Reading mutations at the interface of a nanobody and a DUF5640 protein

The target was a DUF5640 domain-containing protein from Planococcaceae, possibly a single domain of it: MKWMRVLPIVLLTFLLAACGDSQLNLEGEWDANGSDGVAGSFDFKNNDLLTMDFGAMKFSYEWEVKGNQLHIVDKKDGEVKRDYFYEIEQHDKENITLYELDEDGKRVEGATIKLSK

The starting binder was a nanobody (VHH) of 122 residues: QVQLVESGGGLVQAGASLRLSCAASGSISTSPFNVFGWYRQAPGKQRELVAAIIARDEKTNYADSVKGRFTISRDRAKNMVYLQMNSLKPEDTAVYYCNFQPLFTEDSTDSWGQGTQVTVSS

This is the structural model for those sequences.
């Protein structure tokens, strides 16, 4: 409890580092990395279509980016069935980390996706 | 680590139905893109995907050979995954395996059941 005070300083550093560049652009195909290497690919198309390809299994979602958040939406018959929010941390043009956010806007521990080009 | 136990296999005639069950236990990650799947392997063939379901949002994916006949589903409260197999054909004869893939989590080790035999006689 008392000995875990580093997080506020690290969070402030990340906020300062997020300042400055042009608009985030997720468009295109990214390798989606798990702990044992590449688990599949995410293809963020310019028509708001996200395709997740895990080899034999493929799934489609809608996506949009607002600020530093990625919103992934599963629709059926024009209605939102489920949606997900991720905080985007861009390391460089070819490497990002997605942190799943809970209903309070807090990062879910151990629920990250690393994307690379 | 997730442990998987299949049940519900057996010998049936062509045109019959079977329901396979997979009981999952252990620590299941909270990531939205973890996948449960049913795979099958006939003698002398490669193991192939039959059906998959994303654990959290329940989106499904099916092999073309089973679309319209098989349905994958999940009971989250009981931590069960089912494969309803209708209009069975002799070419559906195989060992069926339940699989869990914890994609995009720190524990990314796949889990497999021991399999359950389905035999469809003509």
């Amino acid at each position: 409890m008392k000995w875990m005070r580093v997080l506020p300083i690290v969070l402030l550093t990340f906020l300062l580092a997020a300042c400055g560049d042009s608009q985030l652009n997720l468009e295109g195909e990214w390798d989606a990395n798990g702990s044992d290497g590449v688990a599949g690919s995410f293809d963020f198309k310019n028509n708001d279509l996200l395709t997740m390809d895990f080899g034999a299994m493929k799934f489609s979602y809608e996506w949009e980016v607002k600020g530093n958040q990625l919103h992934i939406v599963d629709k059926k018959d024009g209605e939102v069935k489920r949606d997900y929010f991720y905080e985007i941390e861009q390391h460089d043009k070819e490497n990002i980390t997605l942190y799943e956010l809970d209903e309070d806007g807090k990062r879910v521990e151990g629920a990250t996706i690393k994307l690379s080009k | 680590q997730v442990q998987l136990v299949e049940s519900g296999g057996g010998l049936v005639q062509a045109g019959a139905s079977l329901r396979l069950s997979c009981a999952a236990s252990g620590s299941i990650s909270t990531s939205p893109f973890n996948v449960f799947g049913w795979y099958r392997q006939a003698p002398g063939k490669q193991r192939e995907l039959v059906a998959a379901i994303i654990a959290r949002d329940e989106k499904t994916n099916y092999a073309d050979s089973v679309k319209g006949r098989f349905t994958i589903s999940r009971d989250r409260a009981k931590n069960m995954v089912y494969l309803q197999m209708n209009s069975l054909k002799p070419e559906d004869t195989a060992v069926y395996y339940c699989n869990f893939q914890p994609l995009f989590t720190e524990d990314s080790t796949d889990s497999w059941g021991q399999g359950t035999q389905v035999t469809v006689s003509s």

The site was a largely hydrophobic set of target strands bearing Phe42, Met52, Met57, Phe59, Tyr61, Tyr84 and Ile113. Target loops added Ser35, Asp36 and Phe54, and the charged Asp74, Arg82 and Glu100 lay alongside. The nanobody met this surface with all three of its binding loops, CDR1, CDR2 and CDR3.

All structures and effects described here were computed, and none was measured by experiment. Residues are numbered sequentially along each chain, without an antibody numbering scheme. Each mutant was made from and compared with the template, meaning the best design up to that point. Mutations are always in the binder.

The first mutant changed Phe33 to Arg in CDR1. Predicted affinity went down sharply. Phe33 had rested against target Met52, Tyr61 and Ile113, whereas the mutant could not be placed on the target with confidence. A charged side chain probably fitted poorly among these nonpolar surfaces, and the template kept its phenylalanine.

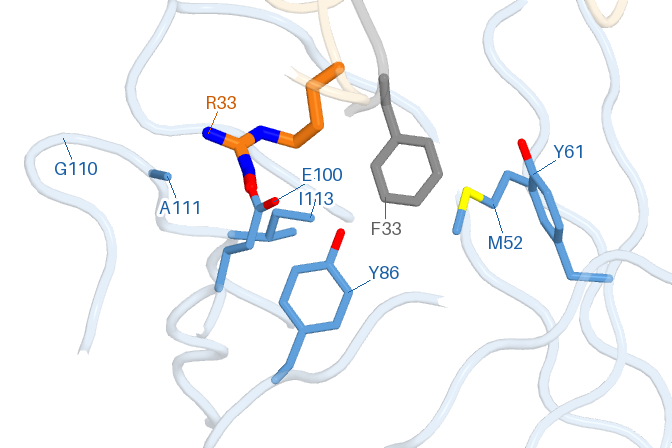
Phe33 to Arg, with the old side chain in gray, the new one in orange and target residues, including Met52, Tyr61 and Ile113, in blue. Throughout, dashed lines are the polar contacts of just the one model drawn; the text follows the consensus of the predictions, so the two can differ.

A mutant with Pro32 to Val in CDR1 and Lys59 to Val in CDR2 was predicted to engage the target less strongly than the template did. Val32 still touched target Tyr84 but no longer Glu100. Val59 stayed against target Phe59, Tyr61 and Asp74, but lacked the lysine's salt bridge to Asp74 and its hydrogen bond to the Ser60 backbone. Losing these polar links was a plausible cost, although the two mutations could not be separated. Neither was kept.

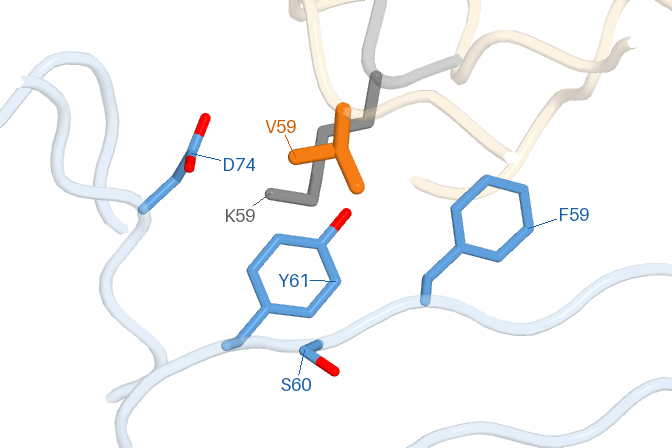
Lys59 to Val, with target Phe59, Ser60, Tyr61 and Asp74.

Introduced together into CDR2, Arg56 to Lys and Asp57 to His produced a large loss in predicted binding. Arg56 had formed a salt bridge with target Glu100, and Asp57 had made hydrogen bonds to target Tyr61 and Tyr84. No reliable complex emerged for the mutant. Lysine preserved the charge while histidine replaced a small acid with a ring, making position 57 the likelier culprit, though this was unproven. The template stood.

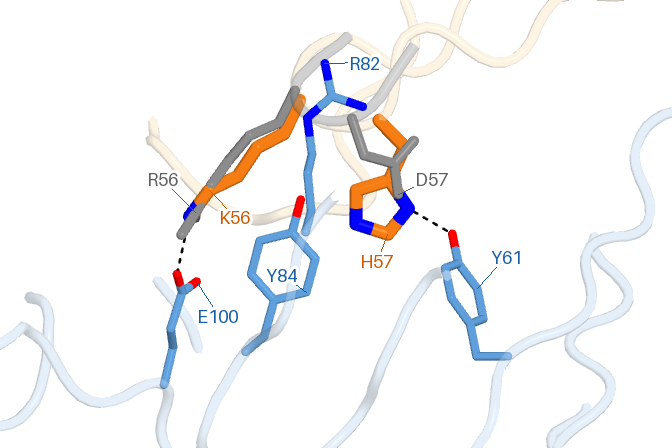
Arg56 to Lys and Asp57 to His, with target Tyr61, Arg82, Tyr84 and Glu100.

With Thr105 to Asp in CDR3, predicted affinity improved over the template. Both side chains only grazed target Ser35 and Gly110, and the one addition elsewhere was packing between binder Arg56 and target Arg82. The contacts did not explain the gain. Asp105 was carried into the new template.

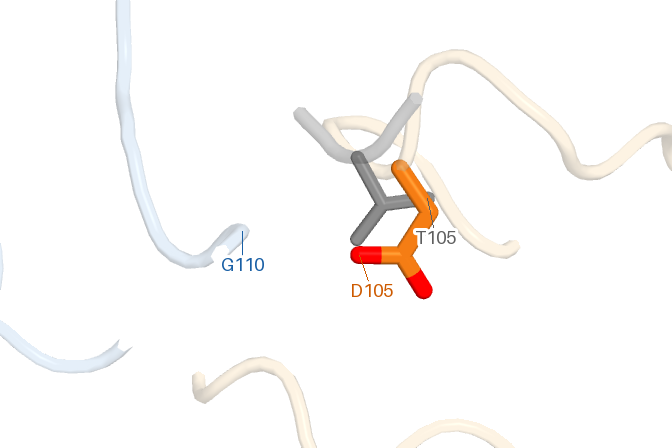
Thr105 to Asp, with target Gly110.

For the binder carrying Asp57 to Asn and Asp105 to Ala, the computed association was strongly disfavored. Its position on the target became too uncertain to read contacts from. Each mutation removed a negative charge, one beside target Tyr61, Arg82 and Tyr84 and the other at the fringe of the site. The mutant could not show how the cost was shared, and both aspartates stayed.

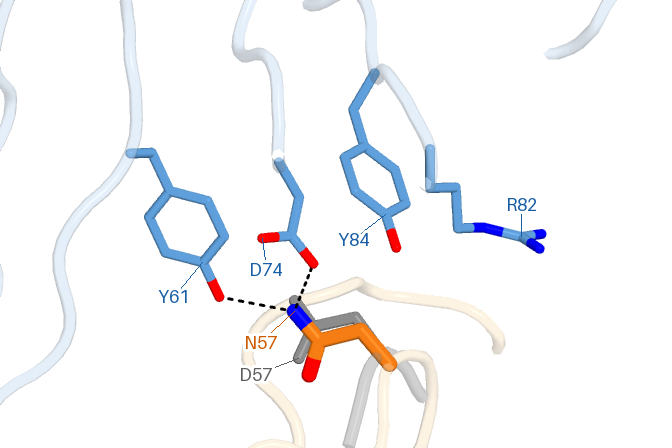
Asp57 to Asn, with target Tyr61, Asp74, Arg82 and Tyr84.

The verdict on Val35 to Ile in CDR1, combined with Lys59 to Asn, was better predicted binding. Valine had reached only target Met57, while the longer isoleucine also reached Phe54 and Phe59. Asn59 gave up the salt bridge but kept the hydrogen bond to the target Ser60 backbone and formed a backbone hydrogen bond with Asp74. Binder Pro32 also shifted its packing from target Glu100 to Tyr86 and Ala111. Fuller hydrophobic packing and a compact polar residue could each have helped. Both mutations entered the template.

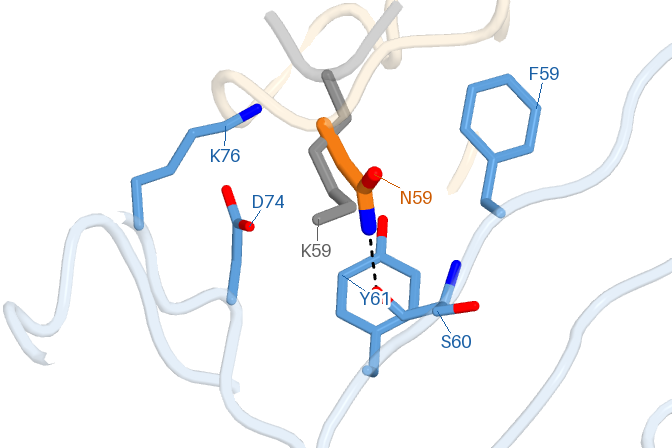
Lys59 to Asn, with target Phe59, Ser60, Tyr61, Asp74 and Lys76.

Predicted affinity for the mutant with Ile54 to Thr and Thr60 to Ser, both in CDR2, fell steeply. Thr54 still met target Phe59, and position 60 made only glancing contact before and after. However, the binder shifted, and its Pro32 left target Tyr86 and Ala111. Smaller side chains may have supported the loop less well, with threonine also offering the target a more polar surface. The pair was dropped.

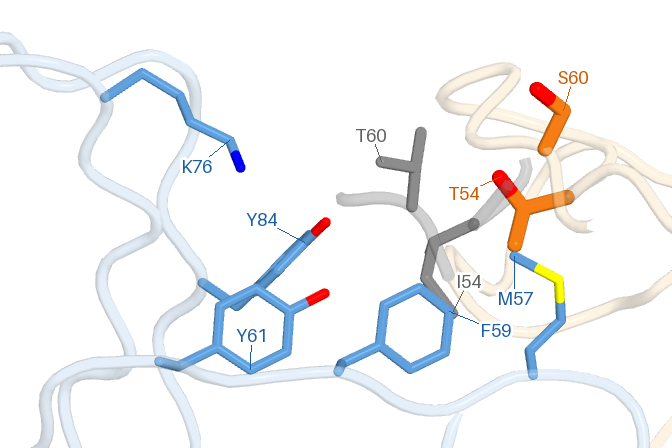
Ile54 to Thr and Thr60 to Ser, with target residues including Met57, Phe59 and Tyr61.

The Pro32 to Ala mutant was predicted to engage the target about as strongly as the template did. Proline had lain against target Tyr86, Ala111 and Ile113, and alanine touched Tyr84 instead. This suggested that the proline's particular contacts were dispensable. With no gain, Pro32 remained.

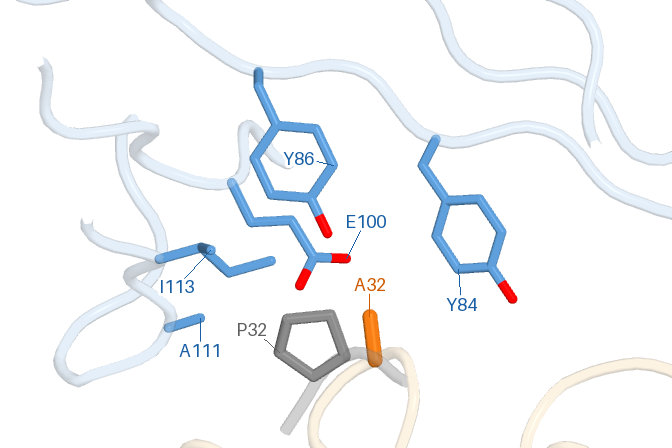
Pro32 to Ala, with target Tyr84, Tyr86, Glu100, Ala111 and Ile113.

Introduced into the template, Asn59 to Leu caused a large drop in predicted binding. Leucine packed against target Phe59 and Arg82, but the hydrogen bonds to Ser60 and Asp74 disappeared. The binder moved, and its Ile35 lost touch with target Phe59. Leucine is close to asparagine in size, so the position appeared to need polar groups despite its aromatic neighbors. Asn59 was retained.

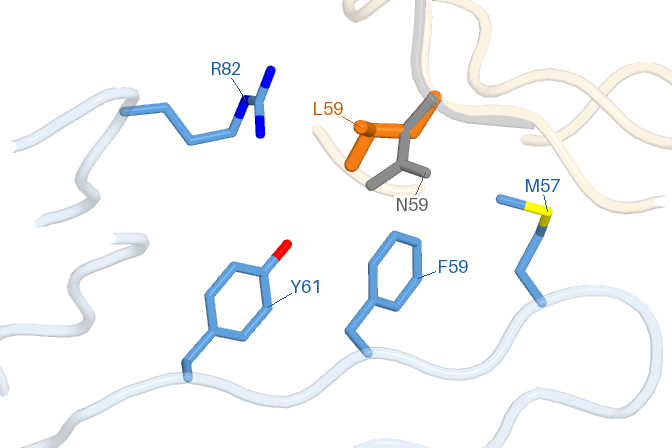
Asn59 to Leu, with the old binder overlaid on the new pose and target Met57, Phe59, Tyr61 and Arg82.

With Ile53 to Tyr in CDR2, predicted affinity was greatly diminished. Neither residue touched the target consistently, yet binder Phe33 lost target Tyr61 and Ile72. New links elsewhere, including a salt bridge from binder Glu106 to target Lys114, did not compensate. The effect was presumably indirect, perhaps because the larger ring disturbed the nanobody's own loop packing. The mutation was discarded.

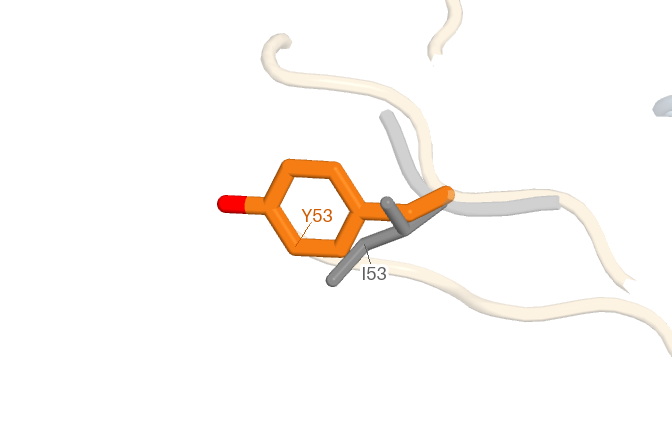
Ile53 to Tyr, with the old binder overlaid on the new pose and no target residue near enough to be drawn.

For the binder carrying Asn59 to Leu with Asn61 to Tyr in CDR2, the modelled association was heavily disfavored. Leu59 again lacked the asparagine's hydrogen bonds. Asn61 had bonded to the backbone of target Lys58, whereas Tyr61 merely packed against target Ala56 and Met57. Leu59 had been very costly alone, so the tyrosine could be judged only as failing to rescue it. The template was unchanged.

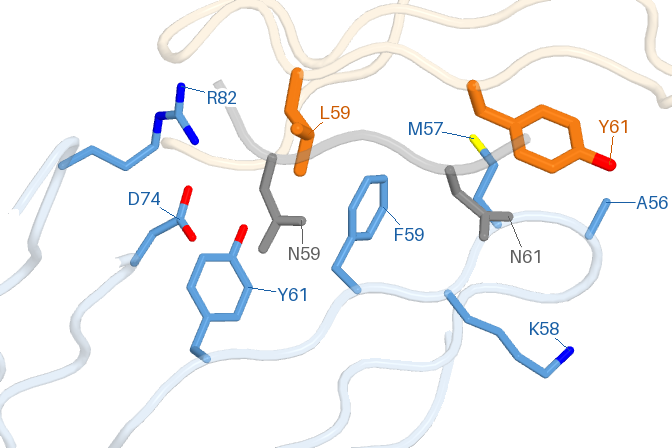
Asn59 to Leu and Asn61 to Tyr, with target residues including Ala56, Met57, Lys58, Phe59 and Asp74.

The short version for Phe104 to Asn in CDR3 was much worse predicted binding. The ring had sat among target Ala32, Asn33, Phe42, Phe54 and Ile113. Asparagine left all of these and met target Gly37, through packing and a bond between backbones. A small polar residue apparently could not replace a ring filling a mostly hydrophobic hollow, and Phe104 stayed.

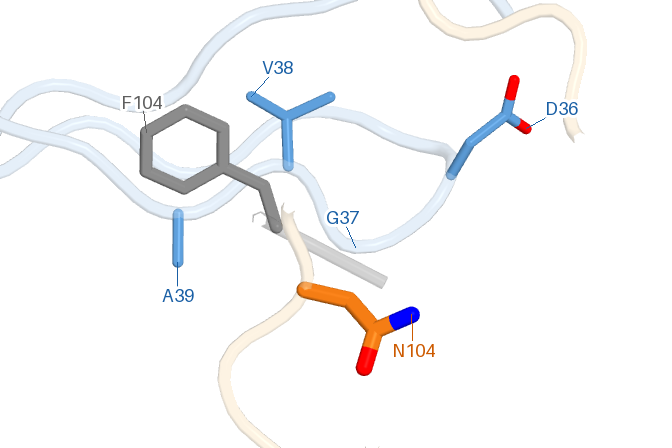
Phe104 to Asn, with the old binder overlaid on the new pose and target Asp36, Gly37, Val38 and Ala39.

Predicted affinity for the mutant with Arg56 to Asp and, in CDR3, Ser108 to Pro went up. Arg56 had paired with target Glu100 but also sat near the like charge of target Arg82. Asp56 lost both the salt bridge and that repulsion, and made a backbone hydrogen bond with Arg82. Pro108 exchanged a hydrogen bond to target Ser35 for packing on Asp36, and binder Phe104 picked up target Ala39. Better charge matching or a stiffer CDR3 could have been responsible. Both mutations were carried forward.

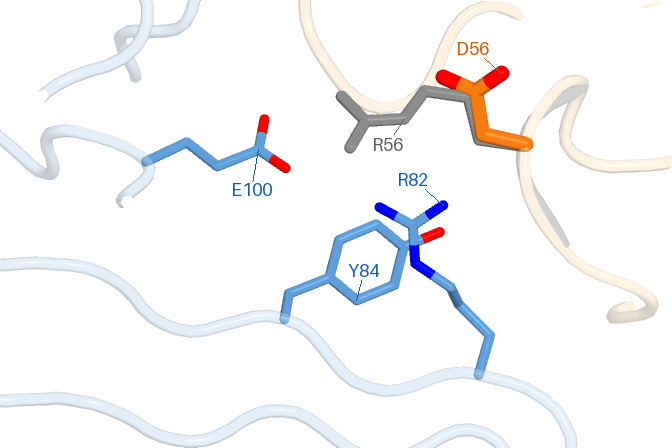
Arg56 to Asp, with target Arg82, Tyr84 and Glu100.

The mutant with Asp56 to Glu and Asn59 to Tyr was predicted to engage the target far less strongly than the template did. Glu56 kept the backbone bond with target Arg82, and the new Tyr59 made hydrogen bonds to target Ser60 and Asp74. The local contacts therefore explained little. Binder Pro32 and Phe33 changed partners, hinting that the added bulk in CDR2 altered the fit of CDR1. Neither mutation was adopted.

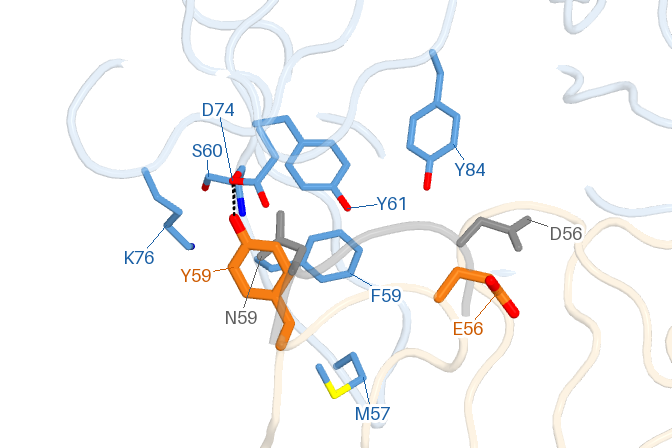
Asp56 to Glu and Asn59 to Tyr, with target residues including Phe59, Ser60, Tyr61 and Asp74.

Introduced alone, Asp57 to Asn produced a loss in predicted binding. Asparagine preserved the hydrogen bonds to target Tyr61 and Tyr84, but lost the packing against those rings, Asp74 and Arg82. Since the two side chains have nearly the same shape, the negative charge seemed to matter, perhaps through attraction to target Arg82 that outweighed repulsion from Asp74. Asp57 remained.

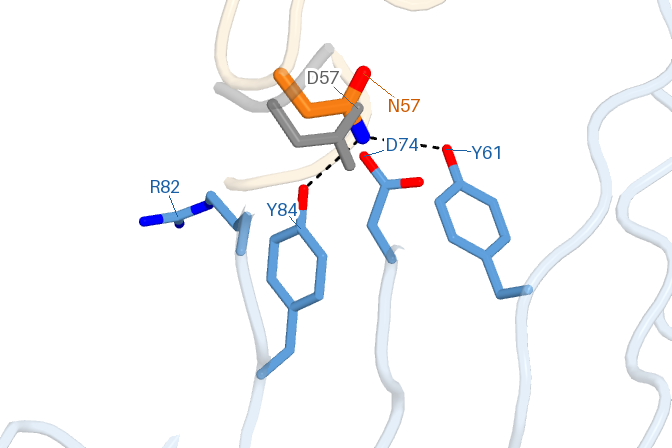
Asp57 to Asn, with target Tyr61, Asp74, Arg82 and Tyr84.

With Pro32 to Leu and Phe104 to Gln, predicted affinity fell far below that of the template. Leu32 packed against target Ile72, Tyr84 and Tyr86 in place of Ala111 and Ile113. Gln104 abandoned the phenylalanine's hollow and only brushed target Ser35, Gly110 and Thr112. This echoed the asparagine at position 104, although Leu32 may have contributed. The pair was not kept.

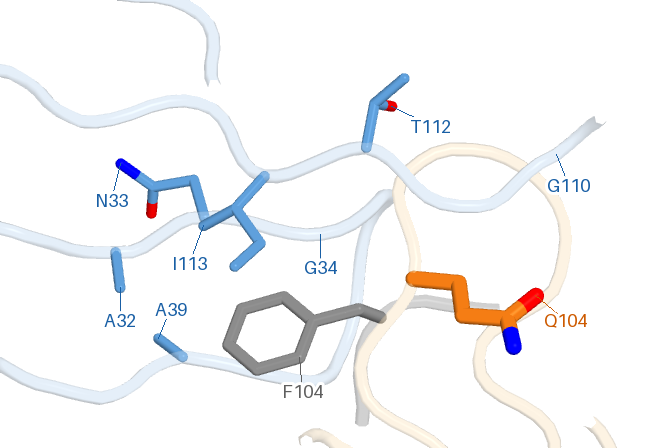
Phe104 to Gln, with target residues including Ala32, Asn33, Ala39, Gly110, Thr112 and Ile113.

The best design overall carried Val35 to Ile, Arg56 to Asp, Lys59 to Asn, Thr105 to Asp and Ser108 to Pro. It was predicted to bind far better than the starting nanobody, with a confidently modelled interface. Its sequence was: QVQLVESGGGLVQAGASLRLSCAASGSISTSPFNIFGWYRQAPGKQRELVAAIIADDENTNYADSVKGRFTISRDRAKNMVYLQMNSLKPEDTAVYYCNFQPLFDEDPTDSWGQGTQVTVSS

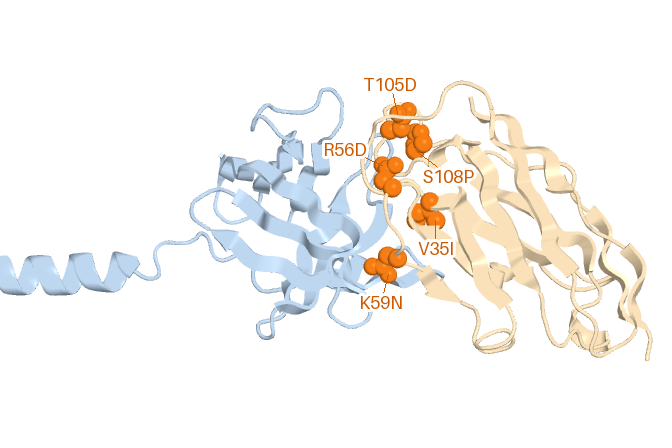
The whole final complex, with the target in pale blue, the binder in pale orange and the side chains that differ from the start as orange spheres.

Against this target, the predictions favored large hydrophobic anchors at binder positions 33 and 104. Phe33 covered target Met52, Tyr61 and Ile113, and Phe104 filled the hollow around target Phe42 and Phe54. Binder Ile35 and Ile54 added nonpolar contact with target Phe59. In CDR2, the predictions favored short polar side chains: Asp57 between target Tyr61 and Tyr84, Asn59 beside target Ser60 and Asp74, and Asp56 near target Arg82. Binder Asp105 helped for unclear reasons, while Ile35, Asp56, Asn59 and Pro108 were supported only as members of pairs.

The predictions argued against charged or polar replacements for the two anchors, a nonpolar residue at 59, loss of the charge at 57 and a bulky ring at 53. Position 32 tolerated alanine. Salt bridges were not a priority in themselves, since the best design had given up both of those in the starting interface.